Biochemist: The target is a bacteriocin immunity protein from Saganbacteria, possibly just one domain of it.

Target sequence: MNAQEEVLIKKFKRFLDDVKISKPEHLFQLEDKVIKEITRIAETHTSDEAKIVILEIREYLFSHSEINTEPHIKPLLKSFQYSIEGAISTALCCL

Starting minibinder: SKEEFKYYAKALKIMDKLEQQFGKLVKKLKKMGVSEEGIKELEKIHKKMVKEADEQIKELEKVIKELVKAGEETEEVKEVKKFIKERKKRKAAQ

Folding the sequences together gives this model.
Amino acid sequence: MNAQEEVLIKKFKRFLDDVKISKPEHLFQLEDKVIKEITRIAETHTSDEAKIVILEIREYLFSHSEINTEPHIKPLLKSFQYSIEGAISTALCCL
Amino acid sequence: SKEEFKYYAKALKIMDKLEQQFGKLVKKLKKMGVSEEGIKELEKIHKKMVKEADEQIKELEKVIKELVKAGEETEEVKEVKKFIKERKKRKAAQ
């Protein structure tokens, strides 16, 4: 494991912790940060299989973000949170 | 309200698609040889997604029952009933 990979792993573990304790209104901002870092990984990752998976979770988060600004999302906030957790954990599996 | 039902139902349909997509992604990661610990964590998250969706479907069914009782079974309500039925059928086939 190189130093660059170690930094990314620590960053995504921090994202995972932050998502689990975030207030609903902050999940949108965390999602934006996660999308940015997932895009960065997809640009630098050399494995074709891992790159495909990373791009799939990026598209997954884009579909997810379509619903996060609506006033009626409150009943679905746990589902929203689990989706972000899933994306972060998937990225960790690919690092 | 009618607007709340419409949005809530739309959001649940999107979350159901994401749940299915995530399930497929976990299977793909298994084929790629991702660590057993990583897969276990992803499966745990997937189970939480499914459980939460089931709870939201129960709440939606209560709203639908009230709308039908009040004589307000619109085409949109019928479409949502079909969605719930199809999801239950899919889960039973697993």

Structural biologist: Every structure and outcome here comes from computational prediction, with no measurement of binding behind it.

Biochemist: What does Q21Y/E52S, or Q21→Y/E52→S, do? Binder Q21 in helix 1 grazes target Y60, and E52 in helix 2 lies against target K78, S79 and Y82.

Structural biologist: This mutant is a poorer predicted binder. Y21 packs against target E56 and Y60 and hydrogen bonds to the E56 backbone, but S52 only skims its old partners. Serine may be too short for that patch.

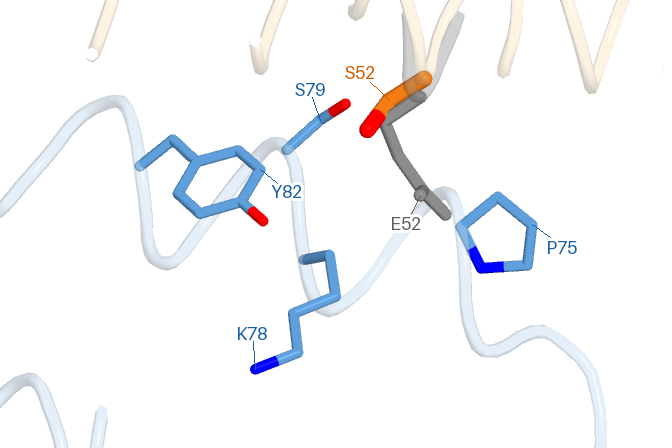
E52→S beside target K78, S79 and Y82, with the old side chain gray, the new one orange and target residues blue. Dashes in these pictures mark polar contacts in a single prediction; only those that persist from model to model count as bonds in the text.

Biochemist: Back on the starting sequence, what about I14→E/M32→Y in helix 1? I14 touches target I67, and M32 touches target E49 and V53.

Structural biologist: The predicted effect is neutral, so the parent sequence stays. E14 still reaches I67, and Y32 keeps V53 while letting go of E49. Both sites seem to accept quite different chemistry.

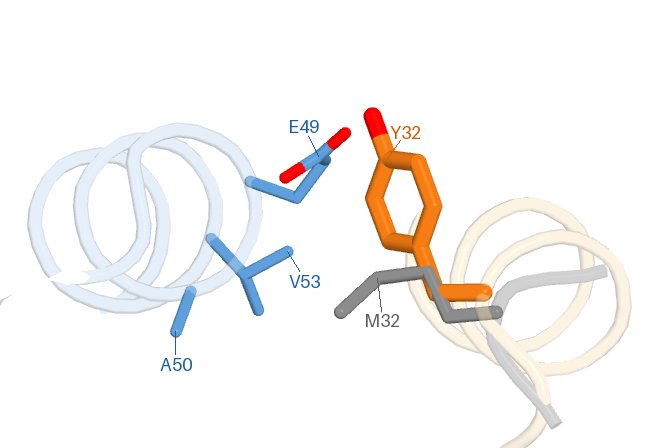
M32→Y near target E49, A50 and V53.

Biochemist: And G38→Y/E52→G in helix 2? G38 hardly reaches target C93, while E52 meets target K78, S79 and Y82.

Structural biologist: That is a far poorer predicted binder. Y38 takes up C93, binder L42 loses it, and G52 makes no lasting contact. The ring may displace its neighbor, while glycine empties a contact site and tends to loosen helices.

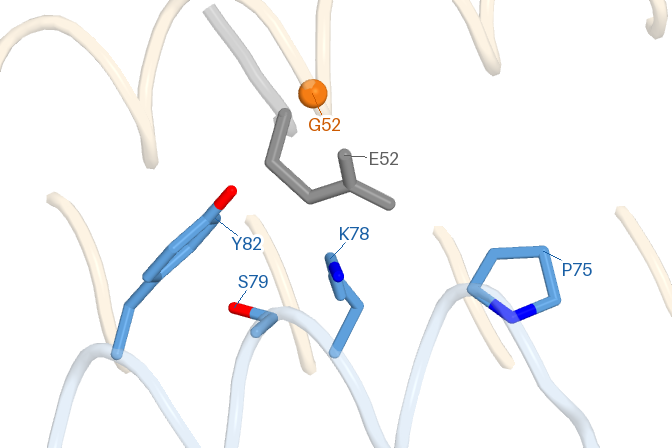
E52→G beside target K78, S79 and Y82.

Biochemist: Take F22→L/K28→A in helix 1. F22 rests on target Y60 and G86; K28 touches target V53 and forms a salt bridge with target E56.

Structural biologist: The predicted effect is strongly negative, and the mutant cannot be placed reliably on the target. Alanine cannot make that salt bridge and leucine offers less surface than phenylalanine, so either could contribute.

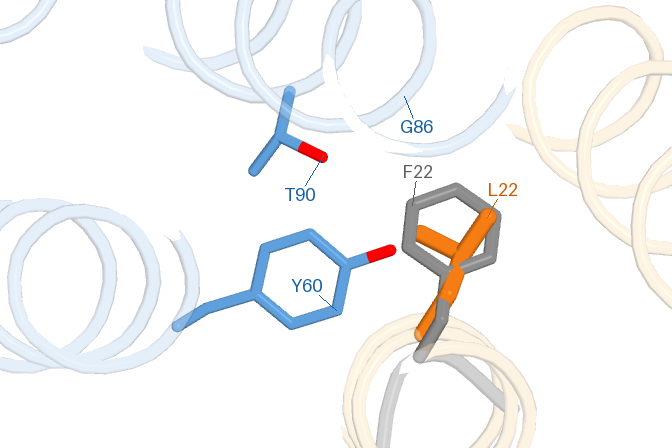
F22→L laid onto the parent's pose, near target Y60, G86 and T90.

Biochemist: What of M49→P/Q56→H in helix 2? Binder M49 leans on target Y82, and Q56 touches target L76 and hydrogen bonds to the backbone of P75.

Structural biologist: It is a much poorer predicted binder. P49 has no stable partner, H56 only brushes P75, and binder F22 loses target G86. Proline lacks the amide hydrogen a helix needs, so it may distort this stretch.

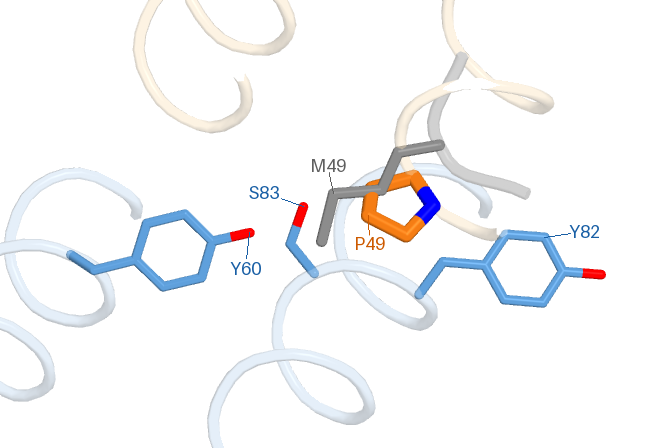
M49→P near target Y60, Y82 and S83.

Biochemist: Suppose it is M49→P/Q56→D, replacing those same contacts with target Y82, P75 and L76.

Structural biologist: Again the predicted effect is strongly negative, now without a trustworthy binding pose. The shared proline is the natural suspect, so this says little about aspartate.

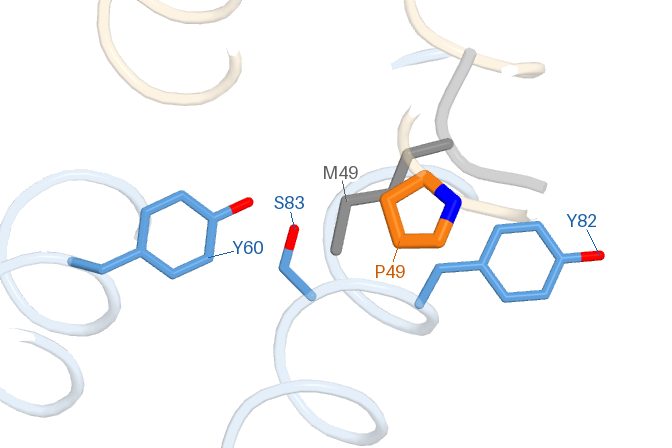
M49→P from the Q56→D pairing, near target Y60, Y82 and S83.

Biochemist: How does L25→I/E52→Q fare? L25 in helix 1 touches target E56, and E52 has target K78, S79 and Y82.

Structural biologist: This is a better predicted binder and becomes the parent sequence. I25 settles against target I57 and Y60, Q52 holds K78 and Y82, and binder L18 gains a backbone hydrogen bond with Y60. Branched isoleucine may fit the hydrophobic patch better, while glutamine keeps glutamate's reach without its charge. Their contributions cannot be separated.

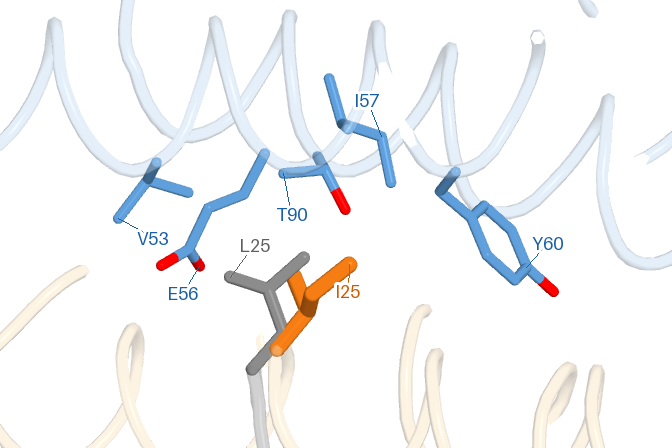
L25→I among target V53, E56, I57 and Y60.

Biochemist: On that parent, what about Y7→E/Q56→D? Here Y7 in helix 1 touches target I73, and Q56 touches target P75.

Structural biologist: The predicted effect is positive, and both mutations join the parent sequence. E7 has no consistent target contact, while D56 packs against target L76 and hydrogen bonds to S79. Binder Y8 and L12 also move onto L76 as I14 and M15 leave it. A short carboxylate plausibly suits the serine hydroxyl, though removing the tyrosine could also help the repacking.

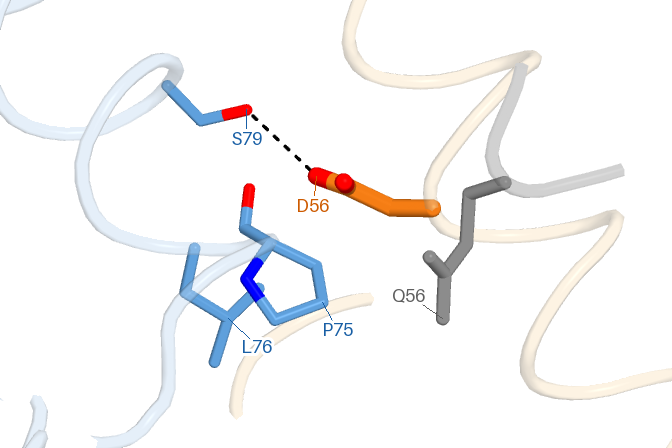
Q56→D beside target P75, L76 and S79.

Biochemist: Then E7→D/I25→L? E7 is essentially free of the target, and I25 now sits against target E56 and I57.

Structural biologist: It comes out a poorer predicted binder. D7 gains a hydrogen bond to target H72, and L25 keeps both partners, so the contacts do not explain the decline.

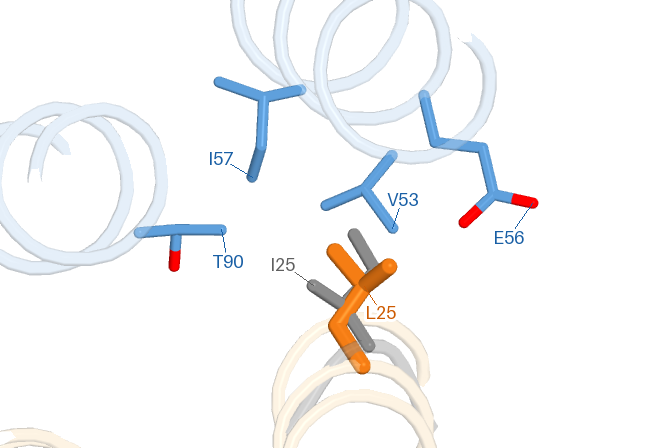
I25→L near target V53, E56 and I57.

Biochemist: Consider Y8→A/Q52→R. Y8 in helix 1 covers target I73 and L76, and Q52 lies along target K78, S79 and Y82.

Structural biologist: The predicted effect is sharply negative. A8 loses its hold, R52 only skims the patch, and binder D56 loses its hydrogen bond to S79. Arginine may be too bulky, or repelled by K78, and the missing ring could add to the cost.

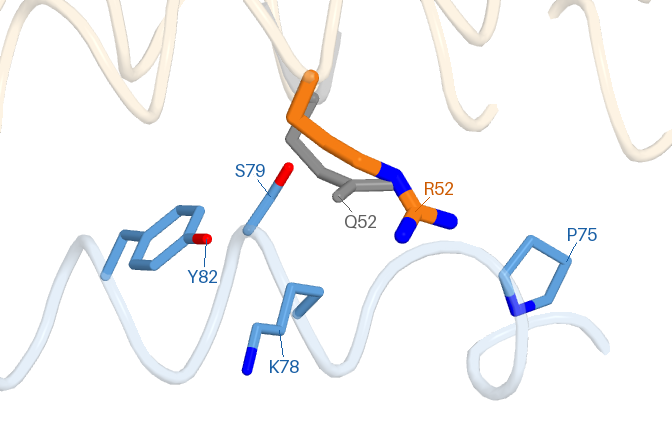
Q52→R beside target K78, S79 and Y82.

Biochemist: What happens with A11→P/D56→S? A11 in helix 1 grazes target I67 and L76; D56 touches target L76 and bonds to S79.

Structural biologist: That mutant is a poorer predicted binder. P11 meets target I73 and L76, but binder Y8 and L12 come off L76, and S56 merely brushes target P75. Proline may disturb the helix, and the lost S79 bond could matter too.

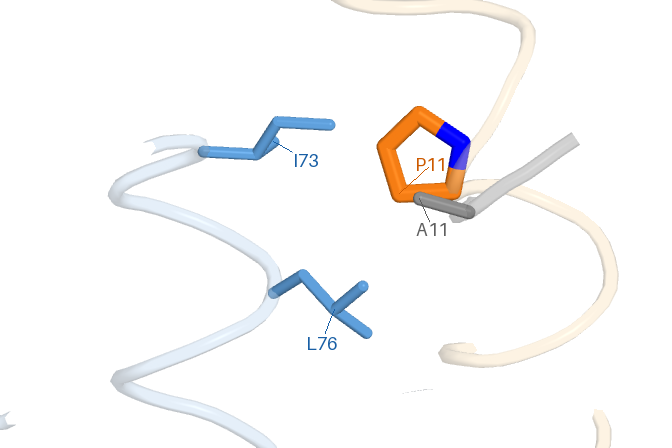
A11→P near target I73 and L76, with the old binder laid onto the new pose.

Biochemist: And L18→I/I45→V? L18 in helix 1 contacts target Y60, S63 and H64, and I45 in helix 2 contacts target E85 and G86.

Structural biologist: Predicted binding is about unchanged, and the parent stays. I18 keeps only Y60 and V45 only E85. New contacts from binder K10, A11 and I14 to target E66, I67 and S63, respectively, may compensate.

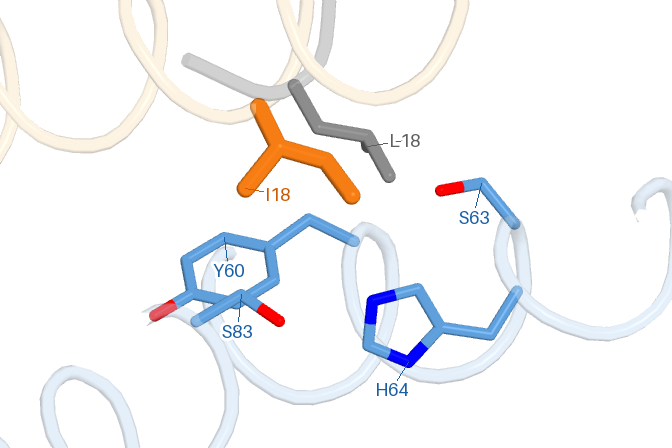
L18→I beside target Y60, S63 and H64.

Biochemist: What about Y8→L/F22→Y? Y8 spans target I73 and L76, while F22 lies over target G86.

Structural biologist: The predicted effect is negative. L8 retains only L76, whereas Y22 keeps G86 and adds target Y60. The extra hydroxyl may be awkward in a tight hydrophobic space, but the contacts leave the cause open.

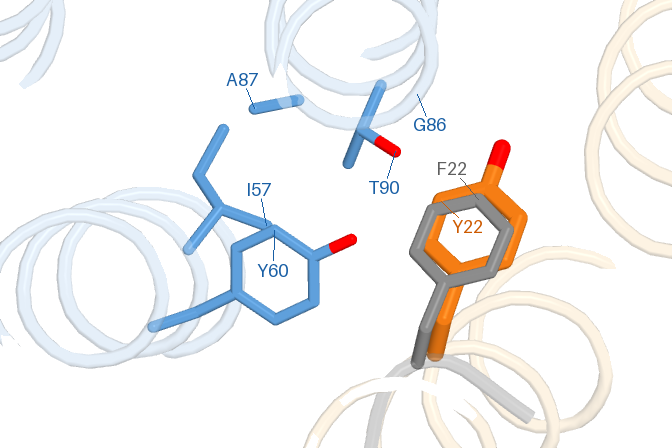
F22→Y among target I57, Y60, G86 and T90.

Biochemist: How about F22→W/K28→Y? F22 has target G86, and K28 packs against target E56 and pairs with its charge.

Structural biologist: This is a far poorer predicted binder, with no dependable placement. Tryptophan may overfill the space above G86, and tyrosine cannot supply the positive charge for E56.

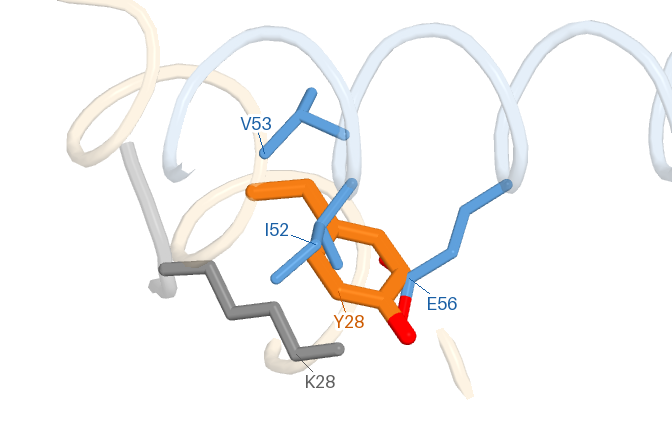
K28→Y laid onto the parent's pose, near target I52, V53 and E56.

Biochemist: Take L29→Y/G38→K. L29 in helix 1 touches target V53, and G38 is just within reach of target C93.

Structural biologist: The predicted effect is heavily negative. Y29 spreads over target V53, T90, C93 and C94, K38 also presses on C93, and binder M32 loses target A50. Two larger side chains probably crowd this corner despite the added contacts.

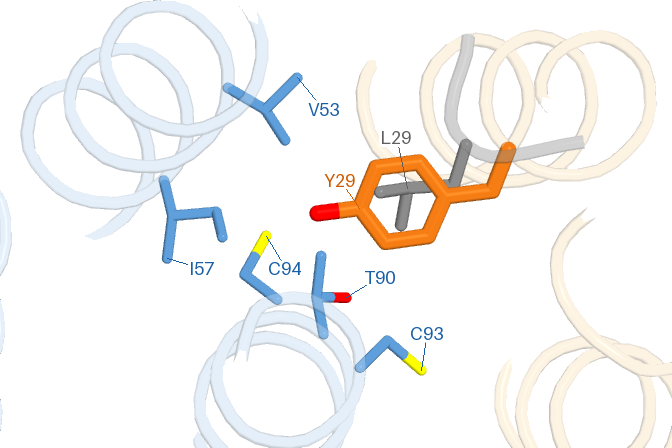
L29→Y among target V53, T90, C93 and C94.

Biochemist: And Y8→N/F22→L, changing the rings that sit on target I73 and L76 and on target G86?

Structural biologist: The predicted effect is roughly neutral, so neither mutation is kept. N8 only skims the target, L22 still covers G86, and binder K10, A11 and I14 gain contacts around target E66 and I67. Neither ring seems indispensable, which shifts suspicion toward K28→A in the earlier F22→L mutant.

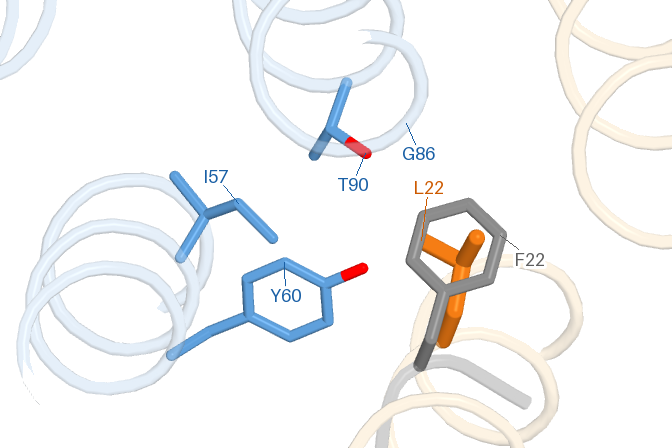
F22→L near target I57, Y60, G86 and T90.

Biochemist: What does L29→M/M32→A do? L29 rests on target V53, and M32 on target E49 and A50.

Structural biologist: It makes a poorer predicted binder. M29 extends to target T90 and C93 as well as V53, but A32 scarcely reaches E49. Since tyrosine is tolerated at 32, that position may simply need more bulk than alanine provides.

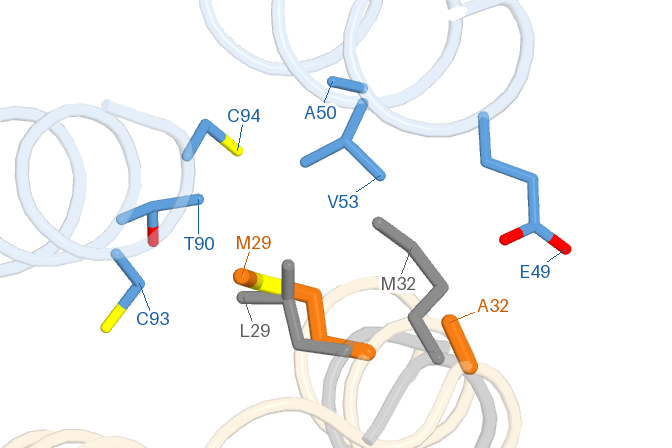
L29→M/M32→A near target E49, A50, V53, T90 and C93.

Biochemist: What about L18→I/K28→Q? L18 meets target Y60, S63 and H64, and K28 makes the salt bridge to target E56.

Structural biologist: The predicted effect is strongly negative, and no convincing pose emerges. L18→I is tolerated alongside I45→V, so the lost lysine is the likelier cause. Glutamine is long and polar but cannot pair charges with E56.

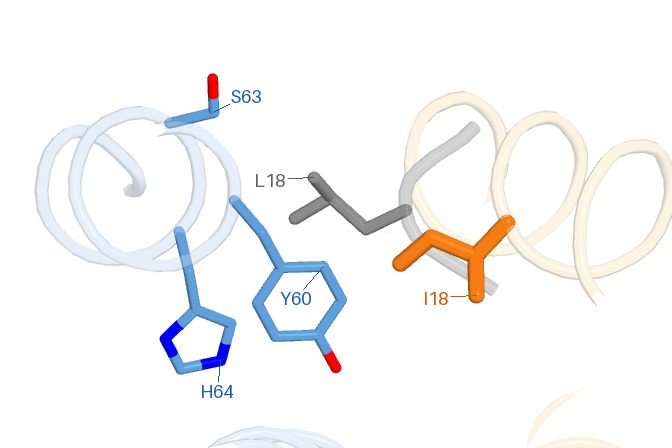
L18→I laid onto the parent's pose, beside target Y60, S63 and H64.

Biochemist: And L29→I/M49→L? Binder L29 touches target V53, and binder M49 touches target Y82.

Structural biologist: It is about as good a predicted binder as the parent, which is retained. I29 adds target T90 and C93, and L49 adds target S79, but binder Y8 loses target L76 and D56 loses its S79 bond. Gains and losses may cancel.

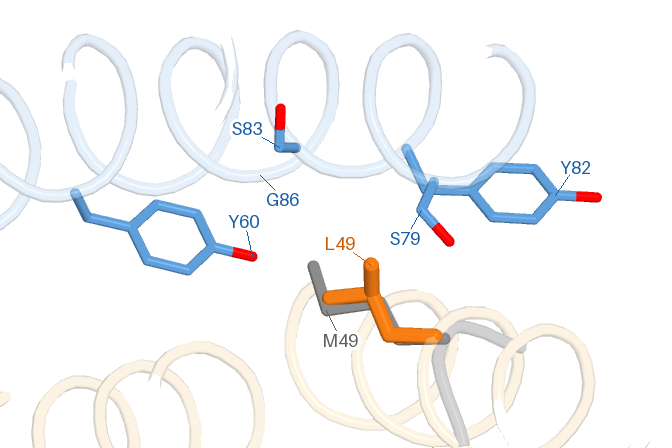
M49→L near target Y60, S79 and Y82.

Biochemist: Which sequence comes out best overall?

Structural biologist: The one carrying Y7→E/L25→I/E52→Q/Q56→D. It is a far better predicted binder than the start, and its interface is modelled with confidence.

Final sequence: SKEEFKEYAKALKIMDKLEQQFGKIVKKLKKMGVSEEGIKELEKIHKKMVKQADEDIKELEKVIKELVKAGEETEEVKEVKKFIKERKKRKAAQ

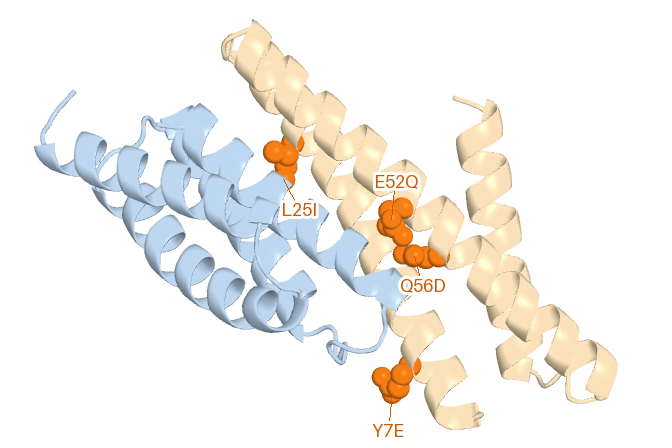
The final complex, with the target pale blue, the binder pale orange and side chains that differ from the start as orange spheres.

Biochemist: So what does this target want from a binder?

Structural biologist: The predictions favor two helices with a largely hydrophobic face and a few well-placed polar groups. On helix 1, binder M15 and L18 cover the target surface around Y60, H64 and I67, phenylalanine or leucine at 22 lies over G86, I25 meets I57, and a medium aliphatic residue at 29 meets V53. The strongest pattern is lysine at 28 opposite target E56: every mutant replacing it loses a reliable pose, though each carries a second mutation.

On helix 2, they favor hydrophobic residues at 42, 45 and 49 along the target stretch from Y82 to C93. Glutamine at 52 suits target K78 and Y82, and aspartate at 56 suits target S79. These two, like I25 and E7, arrive in pairs, so their individual value is uncertain.

The predictions argue against proline within either helix, large residues at 38, very small residues or arginine at 52, rings larger than phenylalanine at 22, and alanine at 32. Extra contacts alone often fail to improve predicted binding, so shape and charge appear to count for more.